# An antibody Fv against a wasp DNA repair methyltransferase

A helical lysine, approached by two light-chain loops at once, marks this site on methylated-DNA--protein-cysteine methyltransferase from Vespidae. All structures and binding outcomes here are computed, not measured.

Target: MITFQTISSETYKKNHDKFQIYYDFYDAPFGRCIIALTDTDKAILHFAFVVKDDIDALKDLENEWPMSKILKDSIQMISNIMKNIFNMSDEKEEESILILLKGTDFQIKVWKALMSIPKGKTTTYEQVAQIINKPKAVRAVATAIGKNRIAYLVPCHRVMGKDGSSKYSCGVKYKESILSYESNTC

Starting Fv: VH: QVQLQQPGAELVKPGTSMKLSCKASGYTFTGYAMHWVKQRPGQGLEWIGMINPQWDYTKYNENFKSKATLTVDKSSSTAYMQFSSLTSEDSAVYYCVRPDHEDLEHGTYLYYWGQGTTLTVSS VL: DIVLTQSPASLAVSLGQRATISCRASESVRLFSTNLMHWYQQKPGQPPKLLIFRASRLASGIPVRFSGSGSRTDFTLTINPVEADDVATYYCHQEGGDPQTFGSGTKLEIK

Modelled complex:
Amino acid sequence: MITFQTISSETYKKNHDKFQIYYDFYDAPFGRCIIALTDTDKAILHFAFVVKDDIDALKDLENEWPMSKILKDSIQMISNIMKNIFNMSDEKEEESILILLKGTDFQIKVWKALMSIPKGKTTTYEQVAQIINKPKAVRAVATAIGKNRIAYLVPCHRVMGKDGSSKYSCGVKYKESILSYESNTC
Amino acid sequence: QVQLQQPGAELVKPGTSMKLSCKASGYTFTGYAMHWVKQRPGQGLEWIGMINPQWDYTKYNENFKSKATLTVDKSSSTAYMQFSSLTSEDSAVYYCVRPDHEDLEHGTYLYYWGQGTTLTVSS
Amino acid sequence: DIVLTQSPASLAVSLGQRATISCRASESVRLFSTNLMHWYQQKPGQPPKLLIFRASRLASGIPVRFSGSGSRTDFTLTINPVEADDVATYYCHQEGGDPQTFGSGTKLEIK
Repeated sequence: MITFQTISSETYKKNHDKFQIYYDFYDAPFGRCIIALTDTDKAILHFAFVVKDDIDALKDLENEWPMSKILKDSIQMISNIMKNIFNMSDEKEEESILILLKGTDFQIKVWKALMSIPKGKTTTYEQVAQIINKPKAVRAVATAIGKNRIAYLVPCHRVMGKDGSSKYSCGVKYKESILSYESNTC
Repeated sequence: QVQLQQPGAELVKPGTSMKLSCKASGYTFTGYAMHWVKQRPGQGLEWIGMINPQWDYTKYNENFKSKATLTVDKSSSTAYMQFSSLTSEDSAVYYCVRPDHEDLEHGTYLYYWGQGTTLTVSS
Repeated sequence: DIVLTQSPASLAVSLGQRATISCRASESVRLFSTNLMHWYQQKPGQPPKLLIFRASRLASGIPVRFSGSGSRTDFTLTINPVEADDVATYYCHQEGGDPQTFGSGTKLEIK
């Protein structure tokens, strides 16, 4: 079960010095990723593919959280969390995965709506706009989906264009890798 | 071993400007913020502010913003607090403090304290 | 500013008994779900020493007879059993608001 914490950019500017960020790399079933979490509640705030190399992936994390101290996890905390996520069975539904969403009220509403899309299913940008009661905001919805920093857990990979077209911020092959993994494990 | 070295005592006259030093050793200086805390004799603790040595980020308690300026010298791993104009009410012990501890979960709590500088402002 | 009200201001406890120190914040000190409240011990002529961080977590090297509890605005430091080495002044400290603030302190003495 996924639960959410939220923070606006304005609130982050005020409170950035009151928490720190741990990060590590993990070889997920669908590819190598960088994952980061808060030191306070251990909420996952970043989950992204390593597209070029580890240094570049770390720079992307630093750019998204530019006022934060970012520390390498040295005690396998992230590795253990990720193992639980990918080895989680139905009998462990009580265990929750905590994420932290940073963005505008509109962005957060969009990302929360993605959670209604079942594993192994897809929807359209237009349908997401209807879910958030903003049917005329399809372009803004698409922009918000593209700014998701928490791959897989916030399932932006399950949203398609109306004509079946596919977009993904780090490349279509990464989206297809997640979708393939979900089809084989559903 | 983390160490924060402060002069034990400073005696100065009212109206002067001065700089209190805090020389850090035993860790990567730019990896941690440095906080400053005031303690008047027989009284509690007041947080003055903090400086991040890697970035030009500072945060001040508004009560000290016109009194104190926090700086660092990265080449000597030294943090400084500059007073603008001293009065007798500035007489206190001043601590520099580094947050975090390597054997605990990382955090922002104040863990490594210098021994403090006893500042006396007297005519 | 978040005001931290400690009670009592001083406390005399027999060796082996329980000491309880209260800290009340004028506003919540939580960030997300974490209480950014800490406890320090200070002996004369020494800097403060961290005992408890984030309300209830024991700092390295601190005996388990020290414990912390509480949430949002109401926090407690408990020493059980009290030993002679515990004679000191105790401070609560919050970083949930700006500026960070400390309580006025509680002096612990042995009866």

Numbering is sequential along each chain. The lysine is target Lys18, and each mutant is built on and compared with the best design so far, initially the starting Fv.

## Light-chain CDR1 and the surrounding loops

The first mutant is light-chain Leu31→Ala/Gly97→Asn. Leu31 rests against target Asn15, Lys18 and Phe19, while Gly97 grazes Lys18. Predicted affinity falls sharply, and the complex cannot be placed reliably. Lost nonpolar contact may be responsible, though either change could contribute.

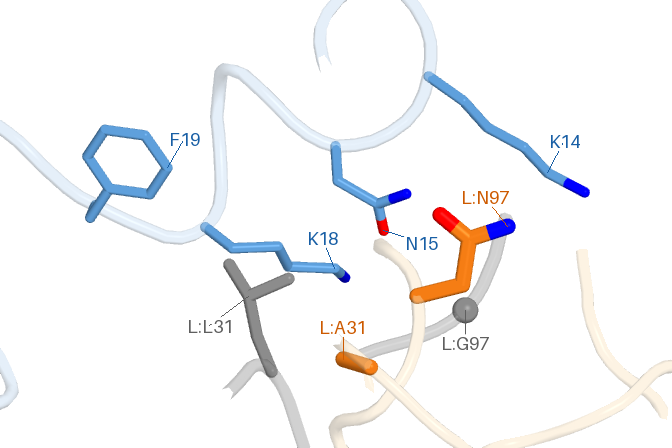
Light-chain Leu31→Ala/Gly97→Asn near target Asn15, Lys18 and Phe19, with old side chains gray, new ones orange and target residues blue. In every panel, a dashed line is a polar contact in that particular model; only those that persist from model to model count as bonds in the text.

Heavy-chain Tyr57→Phe/Gly107→Pro alters a CDR2 ring lying against target His16 and a CDR3 backbone hydrogen-bonded to target Gln20. Predicted affinity hardly moves. Phe57 keeps His16 and adds Met67. Pro107 loses its hold, but heavy-chain His101 now bonds to Gln20, perhaps compensating.

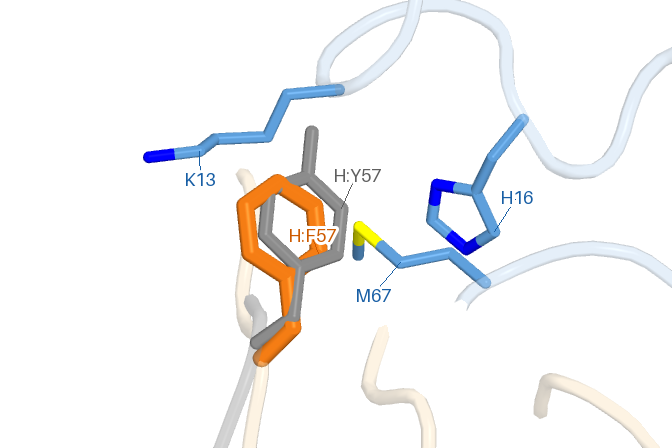
Heavy-chain Tyr57→Phe near target Lys13, His16 and Met67, with the old binder overlaid on the new pose.

Light-chain Leu31→Gln changes only the leucine beside target Asn15, Lys18 and Phe19. It is predicted to weaken binding greatly, leaving no dependable pose. Glutamine is comparable in size but polar, which suggests that this spot needs a hydrophobic side chain.

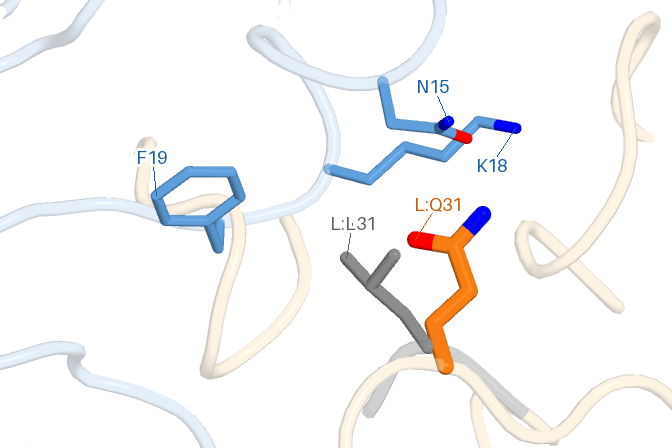
Light-chain Leu31→Gln overlaid on the earlier pose, beside target Asn15, Lys18 and Phe19.

In heavy-chain Tyr57→Ser/light-chain Gly96→Ala, the old residues contact target His16 and Lys18, respectively. The pair is expected to make little difference. Ser57 gives up His16, so the ring seems dispensable, while Ala96 retains the backbone hydrogen bond to Lys18.

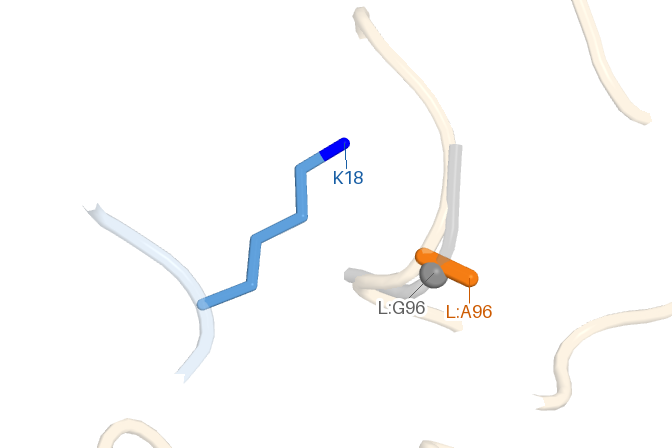
Light-chain Gly96→Ala beside target Lys18.

## Around target Phe19 and Tyr22

Light-chain Phe32→Arg/Ser33→Ala replaces a ring nestled among target Gln5, Ile7, Phe19 and Leu100, and a serine whose backbone bonds to target Asp41. Predicted affinity is far lower, with the pose uncertain. A charge probably suits this mostly hydrophobic patch poorly, although the changes are not separated.

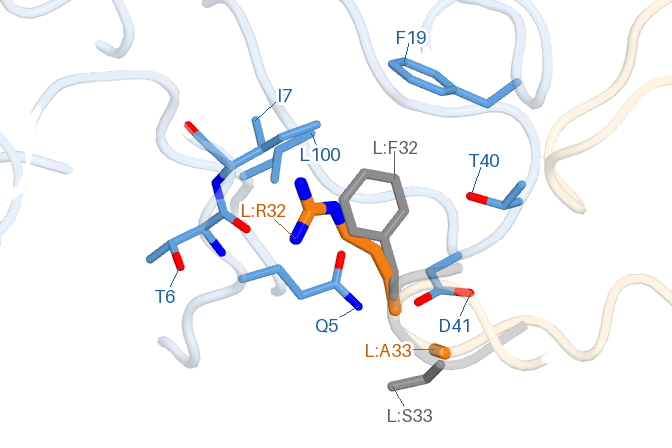
Light-chain Phe32→Arg/Ser33→Ala overlaid on the earlier pose, near target Ile7, Phe19, Asp41 and Leu100.

Light-chain Phe32→Tyr adds just a hydroxyl to the ring in that patch. This is expected to hurt badly, and no reliable pose emerges. The patch may lack either room or a hydrogen-bond partner for the hydroxyl.

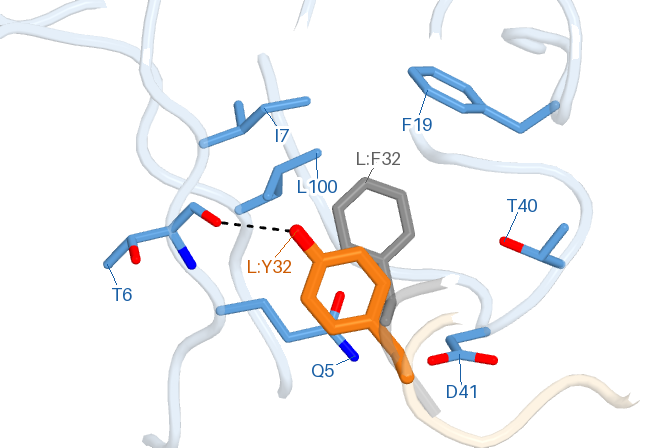
Light-chain Phe32→Tyr among target Gln5, Ile7, Phe19 and Leu100.

Next comes heavy-chain Glu105→Trp/light-chain Leu36→Met. Glu105 forms a salt bridge with target Lys42, and Leu36 brushes Lys18. Predicted affinity is about the same. Trp105 spreads over a surface including target Tyr22, Leu37, Ile75 and Met77 and hydrogen-bonds to Asp73, while Met36 leans on Lys18. These gains may merely offset the lost salt bridge.

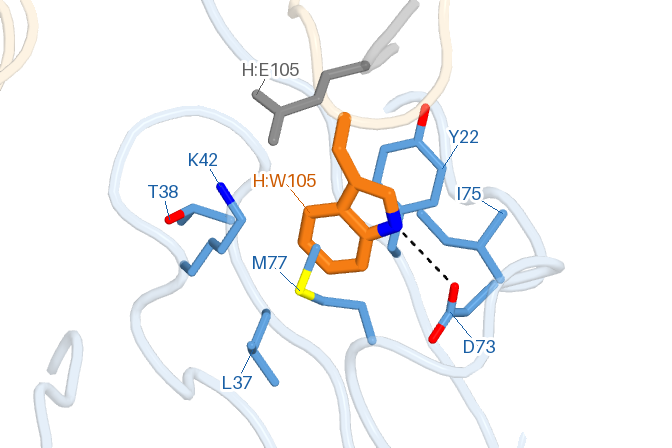
Heavy-chain Glu105→Trp near target Tyr22, Lys42, Asp73, Ile75 and Met77.

## The Asp17–Lys18 helix and the heavy-chain loops

Light-chain Asp98→Val removes the CDR3 carboxylate that pairs with target Lys18. Predicted affinity drops steeply, and the binding pose becomes uncertain. Valine cannot balance the lysine's charge, so the salt bridge is probably an anchor.

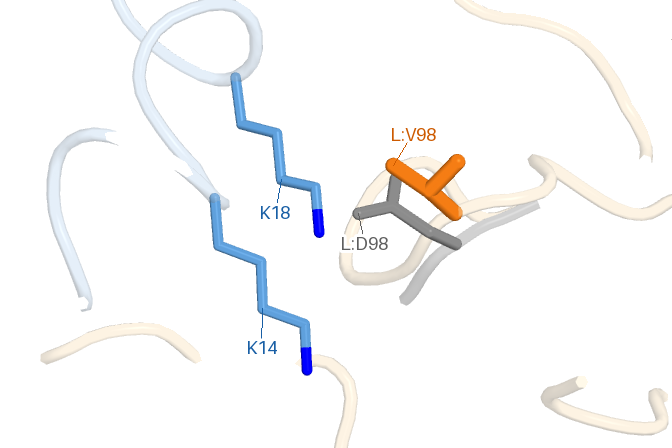
Light-chain Asp98→Val overlaid on the earlier pose, near target Lys14 and Lys18.

Light-chain Gln100→Tyr changes a nearby residue with no lasting target contact. It is predicted to strengthen binding, and this mutant becomes the best design so far. Tyr100 hydrogen-bonds to target Asp17 and lies against Lys18. Its rigid ring likely supplies both reach and a surface for the lysine's hydrocarbon stem.

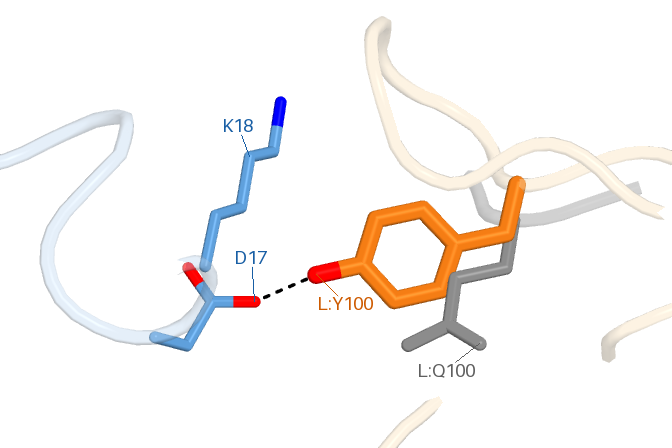
Light-chain Gln100→Tyr beside target Asp17 and Lys18.

Heavy-chain Gly31→Arg/light-chain Tyr100→Pro replaces a glycine whose backbone bonds to target Lys69, along with the new tyrosine at Asp17 and Lys18. Predicted affinity is much lower. Arg31 keeps the backbone bond, whereas Pro100 has no stable contact. Losing the tyrosine plausibly matters, but the arginine's charge near Lys69 could too.

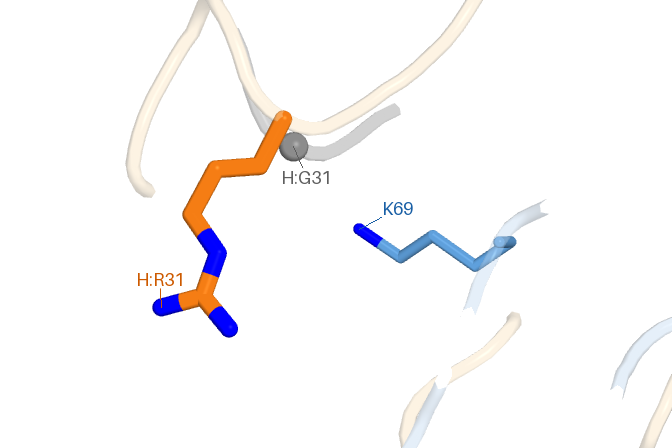
Heavy-chain Gly31→Arg beside target Lys69.

Heavy-chain Gly107→Gln/light-chain Gly97→Pro changes two glycines, the first now only skimming target Gln20 and Asp39, the second Lys18. Predicted affinity stays level. Neither replacement engages the target consistently, and small gains and losses elsewhere may cancel.

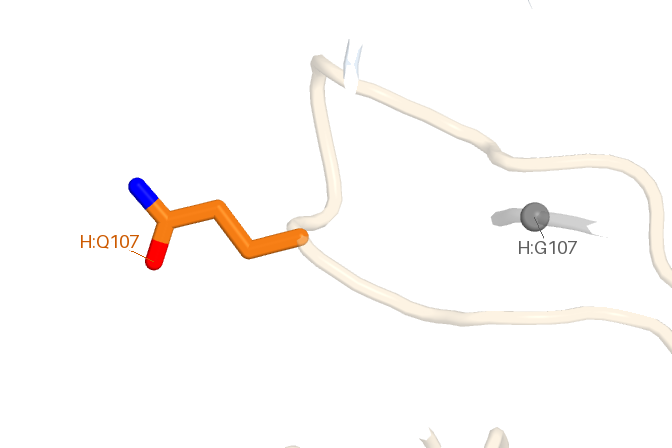
Heavy-chain Gly107→Gln, with the old binder overlaid on the new pose and no target residue close enough to draw.

Heavy-chain Met50→Lys puts a positive charge on a CDR2 residue in faint contact with target Asp17. The change is expected to hurt considerably. Lys50 does form a salt bridge with Asp17, while light-chain Leu31 loses target Phe19. The contacts alone do not explain so large a drop; partly burying the charge may cost more than the bridge returns.

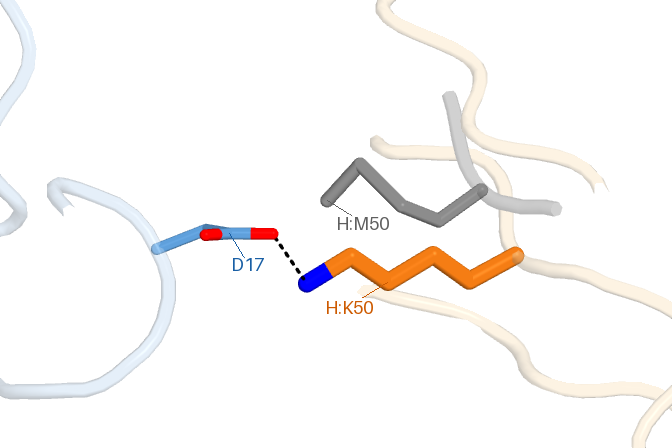
Heavy-chain Met50→Lys beside target Asp17.

Heavy-chain Gly107→Leu revisits the glycine at the fringe of target Gln20 and Asp39. Here predicted affinity falls. Leu107 only grazes target Tyr22 and Lys42. Proline and glutamine were tolerated in paired changes, so a strict need for glycine is unlikely, and the contacts give no clear cause.

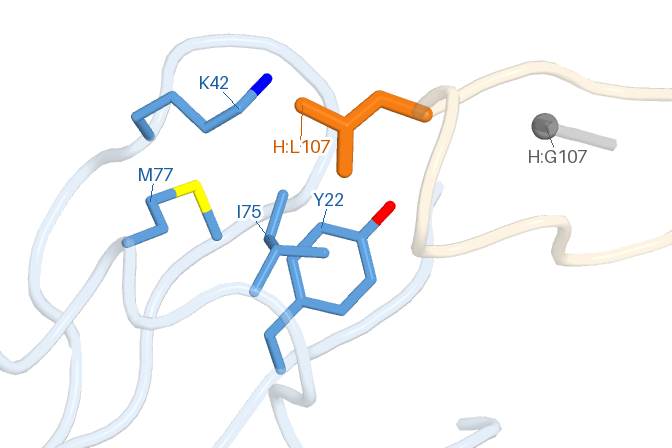
Heavy-chain Gly107→Leu near target Tyr22, Lys42, Ile75 and Met77, with the old binder overlaid on the new pose.

Light-chain Tyr100→Asp swaps the ring touching target Asp17 and Lys18 for a short acid. It is predicted to weaken binding. Asp100 holds neither residue, despite the lysine's opposite charge. Like glutamine and proline, it apparently cannot span this pair as tyrosine does.

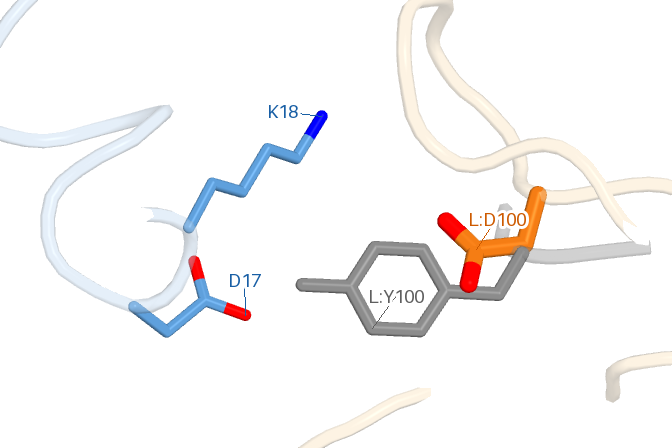
Light-chain Tyr100→Asp near target Asp17 and Lys18.

## CDR1 of both chains

Light-chain Leu31→Glu/Phe32→Tyr changes both residues that cover target Phe19 and its neighbours. Predicted affinity plunges, with no trustworthy pose. Tyr32 alone already has a similar effect, so this says little about Glu31.

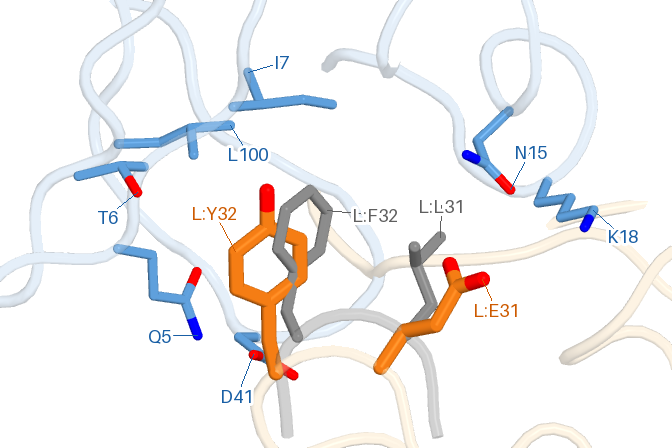
Light-chain Leu31→Glu/Phe32→Tyr overlaid on the earlier pose, near target Ile7, Asn15, Lys18 and Leu100.

Heavy-chain Ala33→Tyr/Leu110→Ser changes a CDR1 and a CDR3 residue, neither in regular contact with the target. Predicted affinity rises, making this the best design so far. Tyr33 hydrogen-bonds to target His16 and sits against His16 and Asp17. Ser110 stays clear, but heavy-chain Glu102 gains bonds to target Tyr22 and Lys42. The gain could come from the new ring, a rearranged CDR3, or both.

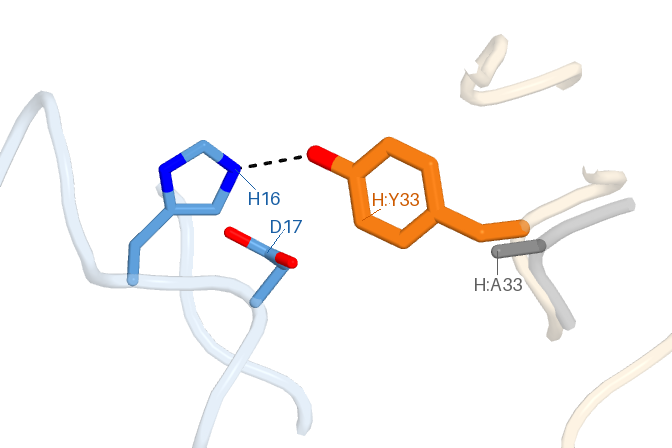
Heavy-chain Ala33→Tyr beside target His16 and Asp17.

Light-chain Leu31→Phe enlarges the side chain against target Asn15, Lys18 and Phe19. Predicted affinity is essentially unchanged, and the leucine stays. Phe31 keeps the same partners, supporting the idea that this position needs nonpolar bulk more than one exact shape.

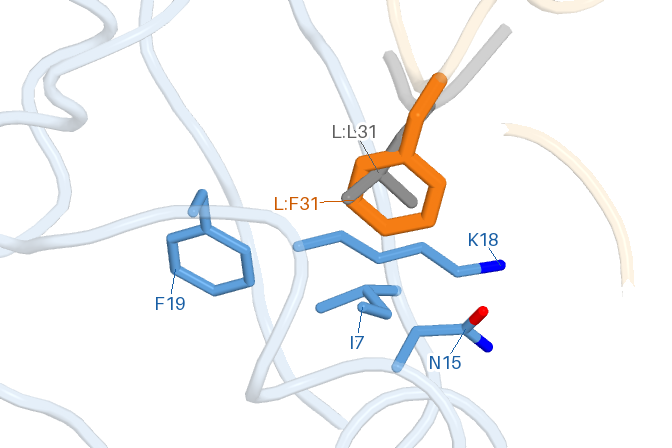
Light-chain Leu31→Phe near target Ile7, Asn15, Lys18 and Phe19.

## The whole interface

The best design overall carries light-chain Gln100→Tyr and heavy-chain Ala33→Tyr/Leu110→Ser. Its predicted affinity is far higher than that of the starting Fv, and its interface is modelled with confidence.

Final Fv: VH: QVQLQQPGAELVKPGTSMKLSCKASGYTFTGYYMHWVKQRPGQGLEWIGMINPQWDYTKYNENFKSKATLTVDKSSSTAYMQFSSLTSEDSAVYYCVRPDHEDLEHGTYSYYWGQGTTLTVSS VL: DIVLTQSPASLAVSLGQRATISCRASESVRLFSTNLMHWYQQKPGQPPKLLIFRASRLASGIPVRFSGSGSRTDFTLTINPVEADDVATYYCHQEGGDPYTFGSGTKLEIK

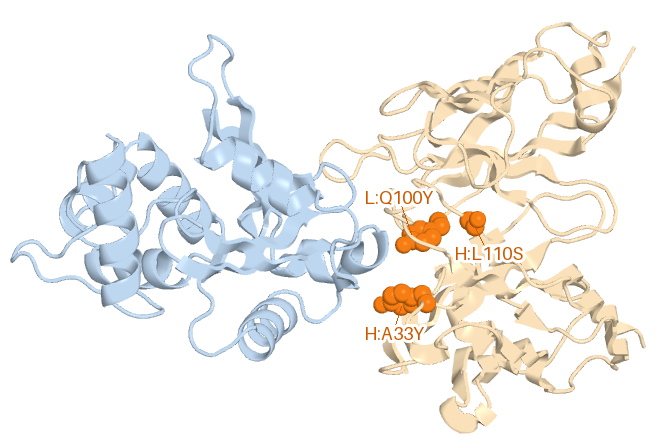
The final complex, with the target pale blue, the binder pale orange and side chains that differ from the start shown as orange spheres.

The predictions favor a binder that covers target Phe19 and surrounds the His16–Lys18 stretch. On the light chain, that means a sizeable hydrophobic residue at 31 (leucine or phenylalanine), phenylalanine at 32, aspartate at 98 to pair with Lys18, and tyrosine at 100 to span Asp17 and Lys18. Heavy-chain Tyr33 extends the cover to His16, though it is tested only alongside Ser110. Heavy-chain positions 57 and 105 appear more forgiving.

The predictions disfavor polar groups at light-chain 31 and 32, even a single hydroxyl on Phe32, as well as losing light-chain Asp98 or Tyr100. On the heavy chain, they argue against leucine at 107 and against lysine at 50, despite its salt bridge to target Asp17.